User: A tryptophan on a helix stands out in this site, among loops rich in proline and arginine. The target is an ArsR/SmtB family metalloregulator transcription factor from Actinomycetes, and the binder is a nanobody, numbered sequentially rather than by an antibody scheme.

Target: MTTDNVTTVLAEFARVAKAMANPVRLHLLDLLSQAERNVEDLATAAGVPIGNTSAQLKVLRDAGLVCSRRDGTRIYYRLAGDDVASLYASLRQVTRRRSPEQESPRVVPLRAAASDATITREELLRRRGDGRTLLIDVRPAVEYVAAHIPGAVSIPVEDLRTRVEELPVGAEIVVYCRSSHCLLAREALWLLKSHGRCGRRLEEGMLEWRLQRLPLASGRPKPRRQLPVTPVREREHTAVRGA

Starting nanobody: DVQLVESGGGLVQAGGSLRLSCAASGFTFSSNAMYWGRQAPGKGREWVSGIDADGDEIAYASSVKGRFTISRDNAKNTLYLQMNNLKPEDTALYYCVKPKREAEGLFIPFSGSNYWGQGTQVTVSS

Co-folded model of the target and the binder:
Amino acid sequence: MTTDNVTTVLAEFARVAKAMANPVRLHLLDLLSQAERNVEDLATAAGVPIGNTSAQLKVLRDAGLVCSRRDGTRIYYRLAGDDVASLYASLRQVTRRRSPEQESPRVVPLRAAASDATITREELLRRRGDGRTLLIDVRPAVEYVAAHIPGAVSIPVEDLRTRVEELPVGAEIVVYCRSSHCLLAREALWLLKSHGRCGRRLEEGMLEWRLQRLPLASGRPKPRRQLPVTPVREREHTAVRGA
Amino acid sequence: DVQLVESGGGLVQAGGSLRLSCAASGFTFSSNAMYWGRQAPGKGREWVSGIDADGDEIAYASSVKGRFTISRDNAKNTLYLQMNNLKPEDTALYYCVKPKREAEGLFIPFSGSNYWGQGTQVTVSS
């Protein structure tokens, strides 16, 4: 019977949707969208006990949303595919468009909201050949090593407060993090502004960058002394514009 | 007088491997990020892979990630591209690329002015 068949099919969709309907499991999907990780690292990053983390990963795996591999004595998890990453990205977009709470003071600190300034991917791509833009990845270092936007400098948000003074004067600073509307990038902008620096955040993050099939880099961050140094000409240009 | 001379192209069956080389001269190779680009018949040039000056940061186009490996030997002023599991869509003229602007680090798809070699032809038959 057609109605019974439809209900049976929709039950499988519901099972998958139920696996996502939990903040801890969504946090795990968010983390796994950025890097393959073992259970201990996920537990630490999510702030959840290892036993609970393992149980939540089992729910996601049984629903086909993540998969695992063994490497020696450790089990690593990753998203099952780009379709899962795309589903998660769509959920974030739909929720943001239909939930005023996502921009409320309870979710976005007022200082971060007041400091928010953005740049599009298209504008970033137009500017990155000029040597005047410093692109900063504010995600944890393990996520940077796994994959990052080519040419980005790794400065995790927790390190930014002590490292702001090391940034070249006159460089236009662009920050990015995990995904669109990521709180880490907004917090990074506030930290920059509180130390007398201006910056913009990329509207998108690594999730959207990967889904657009754009080039990905990997590897350890370069020492800061090897980063492009802002020319005196850029400071003169900035001063003329600002005066 | 920047010179970039590619070699190692050829005809190979799908699934095969090739290793491209680029001999570089006329600039301080070890102080510059380097790139591979390609141009398929009837298409524009596209970015394939990049490597920073000391080889610590490496980037790939999504179409080649996992199949191609970029490397460099700064003592020999040579850039390499190991191409495995080649597909017919990899058929192209492959270019060694040096950014015109001196830079040790990678930048997001080389969109500025660049020096390009003459290229080496890679043809992948089905």

How do they meet?

Reply: Every structure and binding effect here comes from computation, not measurement. Binder Ile108 in CDR3 rests against that tryptophan, target Trp209. Binder Ile58 and Tyr60 form backbone hydrogen bonds with Ser218 and Leu216 on a target strand. The starting nanobody is the running best, on which each mutant is built until another replaces it.

User: One mutant combines p.Ala59Val, p.Arg101Lys and p.Leu106Asp. In CDR2, Ala59 lies against target Pro150 and Ala217. In CDR3, Arg101 hydrogen-bonds to target Gly129's backbone and touches Gly131, while Leu106 grazes target Pro150 and Gly151. Do these swaps compromise binding relative to the running best?

Reply: Yes, predicted binding suffers badly. No reliable bound arrangement emerges, so there are no new contacts to read. Valine may crowd the strand, or lysine may fall short of the backbone, but no swap can be singled out.

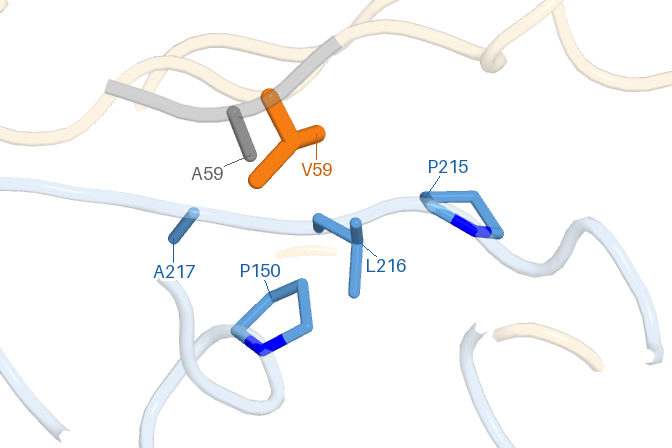
The p.Ala59Val swap near target Pro150 and Ala217, with the old side chain gray, the new one orange and target residues blue. Dashes in these pictures mark polar contacts in a single prediction; the description keeps to bonds found in a majority of the models.

User: Binder Glu57 in CDR2 hydrogen-bonds to target His148 and Gly151's backbone, and touches Ala217. What happens to binding with p.Glu57Asp plus p.Arg101Gly, at the arginine beside target Gly129?

Reply: It probably deteriorates sharply, and the placement becomes uncertain. Aspartate keeps the charge with less reach, and glycine removes a side chain altogether. Either could cost hydrogen bonds.

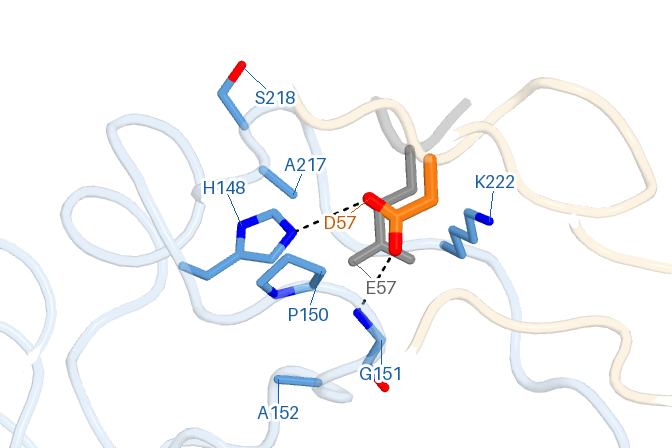
The p.Glu57Asp swap near target His148, Gly151 and Ala217.

User: Would you expect p.Glu57Asp to help engagement if paired with p.Leu106Asn, at the leucine skimming target Pro150 and Gly151?

Reply: No, it should hinder engagement severely, with no trustworthy complex. Arg101 is intact here, so suspicion falls on the shortened Glu57, though the polar replacement for Leu106 could also matter.

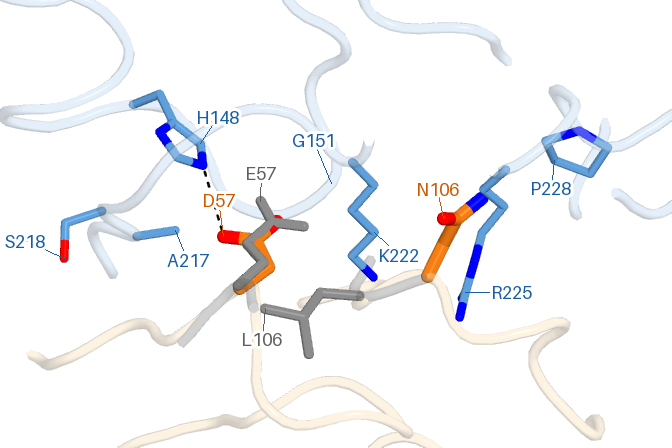
The p.Glu57Asp and p.Leu106Asn swaps, with target His148, Gly151 and Arg225.

User: Binder Asp52 in CDR2 only brushes target Lys222. Does p.Asp52Ser compromise binding when joined by p.Ala59Leu and p.Leu106Lys, both beside target Pro150?

Reply: Yes, heavily, according to the predictions, which find no convincing fit. The mutant loses an acid and gains a lysine near a basic target loop, and adds bulk by the strand. Any of these might contribute.

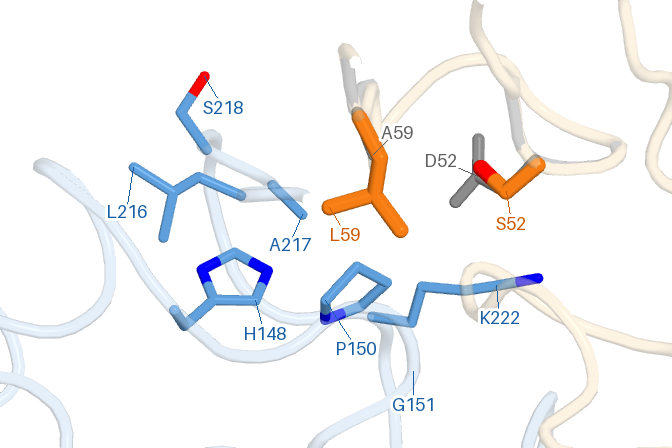
The p.Ala59Leu and p.Asp52Ser swaps overlaid on the earlier pose, near target Pro150, Ala217 and Lys222.

User: What happens with p.Asp52Gln, p.Ala59Ile and p.Arg101Asn, whose original residues meet target Lys222, Ala217 and Gly129 respectively?

Reply: Binding probably falls steeply, with no dependable docking. Every larger residue at binder position 59 accompanies a poor result, suggesting limited room, but always alongside other swaps.

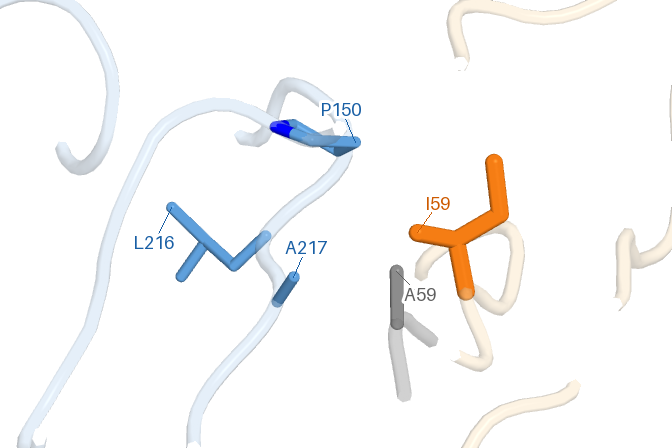
The p.Ala59Ile swap beside target Pro150, Leu216 and Ala217.

User: Would you expect p.Asp52Glu alone to help, given the aspartate's faint contact with target Lys222?

Reply: No, it should hinder engagement greatly, and the binder finds no clear position. The charge is unchanged, and so faint a contact doesn't explain the result. Perhaps aspartate helps shape CDR2.

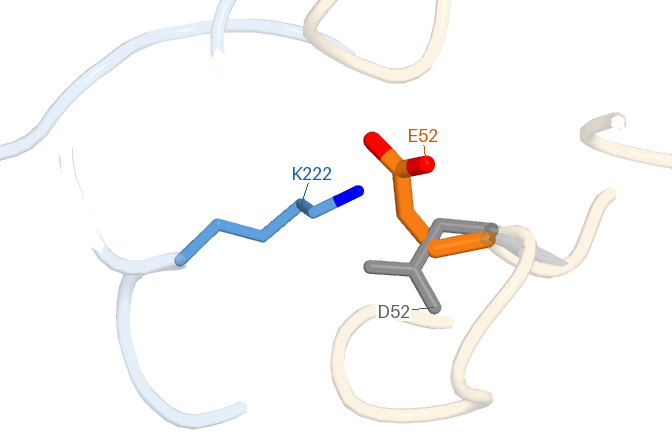
The p.Asp52Glu swap overlaid on the earlier pose, near target Lys222.

User: Binder Asp56, also in CDR2, skims target Ser218, Gly219 and Arg220. Does p.Asp56Ser compromise binding?

Reply: Yes, the predicted loss is large, and the complex is poorly defined. The light contacts say little about why, though a negative charge may suit the nearby target Arg220 and Lys222.

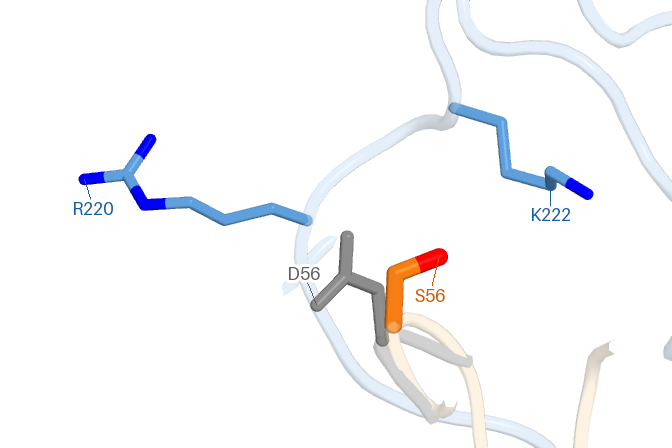
The p.Asp56Ser swap overlaid on the earlier pose, near target Arg220 and Lys222.

User: Binder Ile108 nestles against target Leu125, Arg128 and Trp209. What happens to binding with p.Ile108Trp?

Reply: It probably improves, making this mutant the running best. The binder shifts, and Trp108 keeps target Leu125 and Trp209 while reaching Pro150 and Pro215 in place of Arg128. Binder Arg101 loosens from target Gly131. The broad indole ring likely covers this hydrophobic patch more fully than isoleucine.

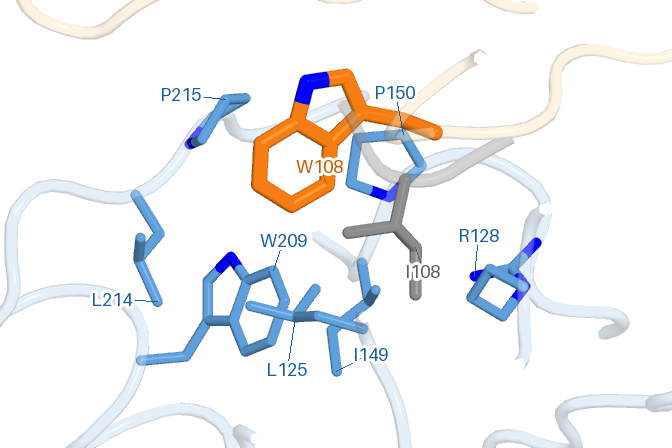
The p.Ile108Trp swap among target Leu125, Pro150, Trp209 and Pro215.

User: With Trp108 in place, binder Arg101 merely grazes target Gly131, Val229 and Thr230, while Glu57 still bonds to target His148 and Gly151. Would you expect p.Glu57Asp with p.Arg101Met to help?

Reply: No, they should hinder engagement badly, leaving no credible arrangement. Since Arg101 now contributes little contact, the shorter acid is the likelier cause, though it isn't isolated.

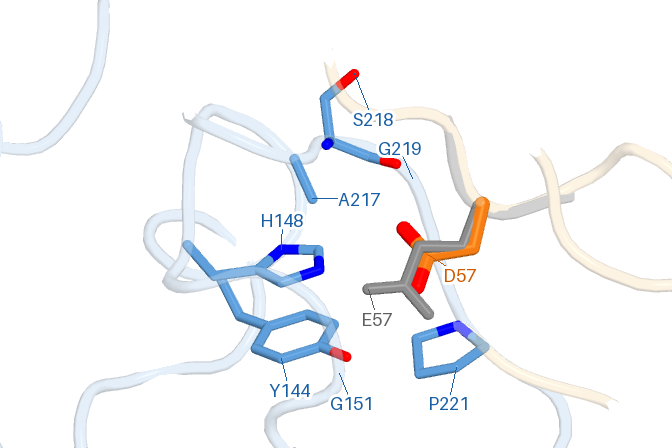
The p.Glu57Asp swap overlaid on the earlier pose, near target His148, Gly151 and Ala217.

User: Does p.Glu57Asn alone, at that same partner of target His148, compromise binding?

Reply: Yes, drastically in the predictions, with no settled placement. This isolates position 57. Asparagine is both shorter and neutral, but the poor showing of the aspartate mutants suggests that reach matters as well as any charge effect.

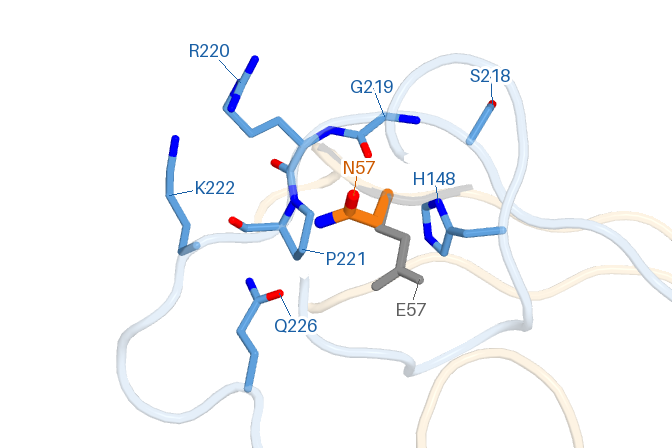
The p.Glu57Asn swap overlaid on the earlier pose, near target His148, Ser218 and Pro221.

User: In CDR3, Gly105 has no lasting target contact, and Phe107 now just brushes target Arg128. What happens with p.Gly105Asn and p.Phe107Glu?

Reply: Binding probably improves, and both swaps join the running best. Asn105 lies against target Arg224, while Glu107 only skims target Pro150 and Gly151. As the binder shifts, its Glu57 gains target Pro221, its Trp108 gains Ile149, and its Pro109 gains Pro215. The benefit may come from a reseated loop, but neither swap can claim it alone.

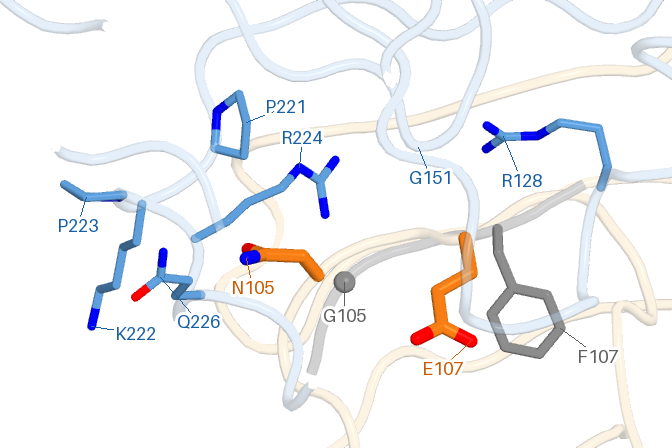
The p.Gly105Asn and p.Phe107Glu swaps, with target Gly151 and Arg224.

User: Now binder Asp52 grazes target Pro221, Glu57 bonds to target His148 and touches Pro221, and Leu106's backbone bonds to target Arg224. Would you expect p.Asp52Ser, p.Glu57Lys and p.Leu106Trp to help?

Reply: No, they should hinder engagement severely, and no reliable complex forms in the model. Reversing the charge beside target His148 is a plausible cause, though the lost aspartate and bulky tryptophan may share the blame.

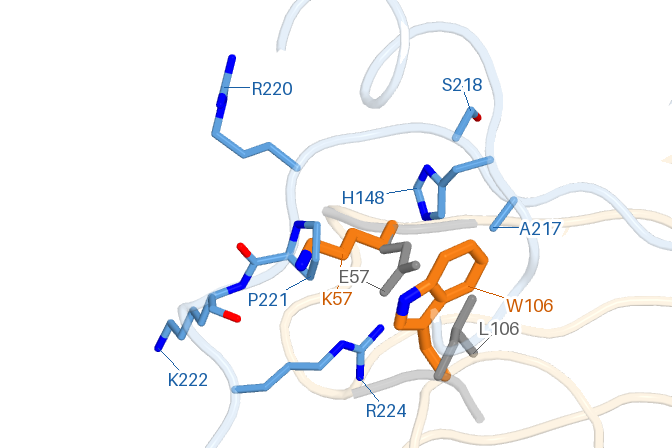
The p.Glu57Lys and p.Leu106Trp swaps overlaid on the earlier pose, near target His148, Pro221 and Arg224.

User: Binder Glu102 in CDR3 has no persistent contact with the target. Does p.Glu102Gln compromise binding?

Reply: Yes, the predicted drop is large, and the docking becomes uncertain. Contacts don't explain it. The charge might support the loop's shape or attract this basic site from a distance.

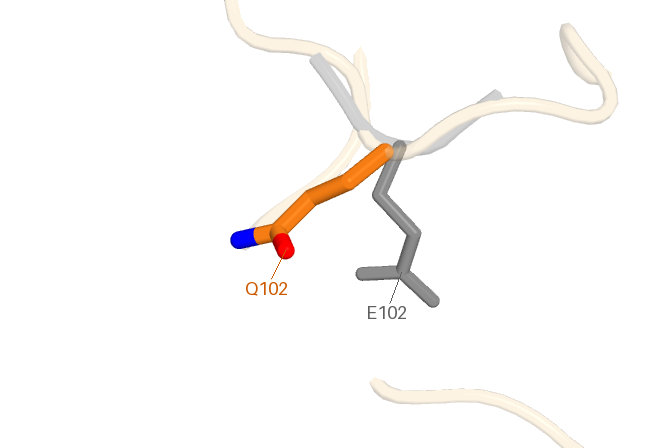
The p.Glu102Gln swap overlaid on the earlier pose, with no target residue close enough to draw.

User: In CDR3, Leu106 has its backbone bond to target Arg224, Ser111 brushes target Arg128 and Gly129, and Tyr115 makes no regular contact. What happens with p.Leu106Val, p.Ser111Arg and p.Tyr115Phe?

Reply: Binding probably improves, and the running best takes all three. The binder shifts, and Val106 now bonds backbone to backbone with target Gly151. Arg111 touches target Gly131 and hydrogen-bonds to the backbones of Gly131 and Pro228, while Phe115 still makes no steady contact. Arginine's long reach and hydrogen-bond donors suit exposed carbonyls, but the credit cannot be divided.

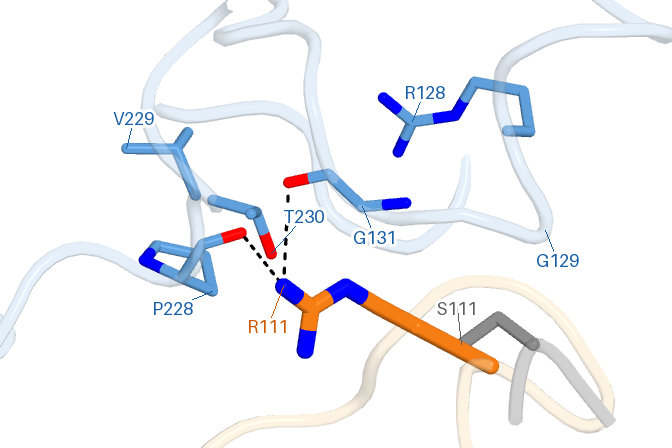
The p.Ser111Arg swap near target Gly131 and Pro228.

User: Binder Trp108 now touches target Leu125, Arg128, Ile149, Pro150, Trp209 and Pro215. Would you expect the reversion p.Trp108Ile to help?

Reply: No, it should hinder engagement greatly. The binder moves, and Ile108 holds no steady contact. Binder Glu57 trades target Pro221 for Ala217, Pro109 leaves target Pro215, and Asp56 loses a backbone bond to target Arg220. The large ring apparently anchors the surrounding interface too.

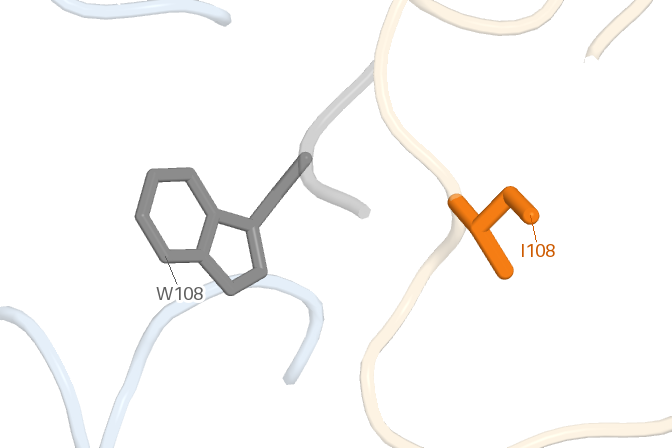
The p.Trp108Ile swap, with the old binder overlaid on the new pose and no target residue close enough to draw.

User: In CDR3, Glu104 rests against target Arg225, and Gly112 skims target Gly129. Do p.Glu104Arg and p.Gly112Ser compromise binding?

Reply: Yes, predicted binding is weaker. Neither new residue keeps a steady contact. In the shifted complex, binder Asp52 and Asp56 gain salt bridges to target Lys222 and Arg220, and Glu57 bonds to target Gly151's backbone. However, Asp56 loses its backbone bond to Arg220, Glu57 leaves target Pro221, and Trp108 leaves target Arg128. Repulsion between Arg104 and target Arg225 is plausible, though the serine could also matter.

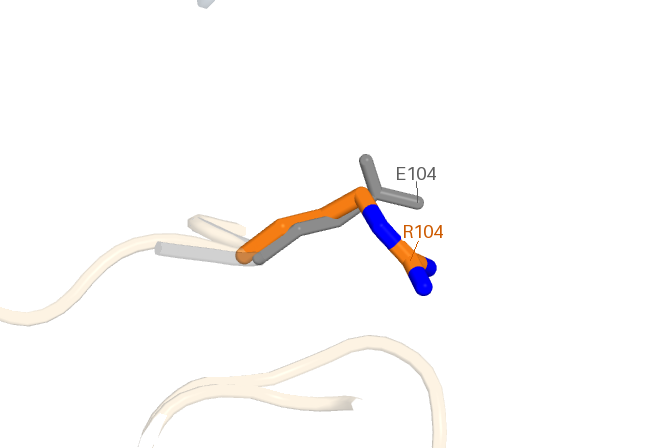
The p.Glu104Arg swap, with the old binder overlaid on the new pose and no target residue close enough to draw.

User: Which design comes out best overall?

Reply: The one carrying p.Gly105Asn, p.Leu106Val, p.Phe107Glu, p.Ile108Trp, p.Ser111Arg and p.Tyr115Phe. Its predicted binding is far better than the starting nanobody's, and its interface is modelled with confidence.

Final nanobody: DVQLVESGGGLVQAGGSLRLSCAASGFTFSSNAMYWGRQAPGKGREWVSGIDADGDEIAYASSVKGRFTISRDNAKNTLYLQMNNLKPEDTALYYCVKPKREAENVEWPFRGSNFWGQGTQVTVSS

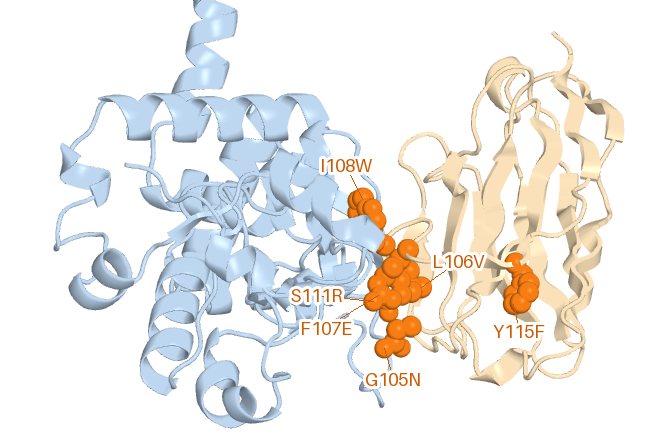
The final complex, with the target pale blue, the binder pale orange and side chains that differ from the start as orange spheres.

User: So what does this target want from a binder?

Reply: The predictions favor a large aromatic residue, tryptophan, at binder position 108, covering the patch around target Leu125, Pro150, Trp209 and Pro215. They also favor glutamate at binder position 57, long enough to reach target His148.

Binder Asp56, Ile58 and Tyr60 hold target Arg220, Ser218 and Leu216 through backbone bonds, with a small alanine at position 59 seemingly preferred. Binder Trp47 and Pro109 supply nonpolar contact with target Pro215, and Ser62 bonds to target Arg213's backbone. Asn105, Val106 and Arg111 extend the binder's CDR3 contacts, although each is supported only as part of a combination.

The predictions disfavor shrinking binder Trp108, shortening Glu57, or replacing Asp52, Asp56 or Glu102, even conservatively and despite their sparse side-chain contacts. More tentatively, they argue against bulk at binder position 59 and a positive charge facing target Arg225.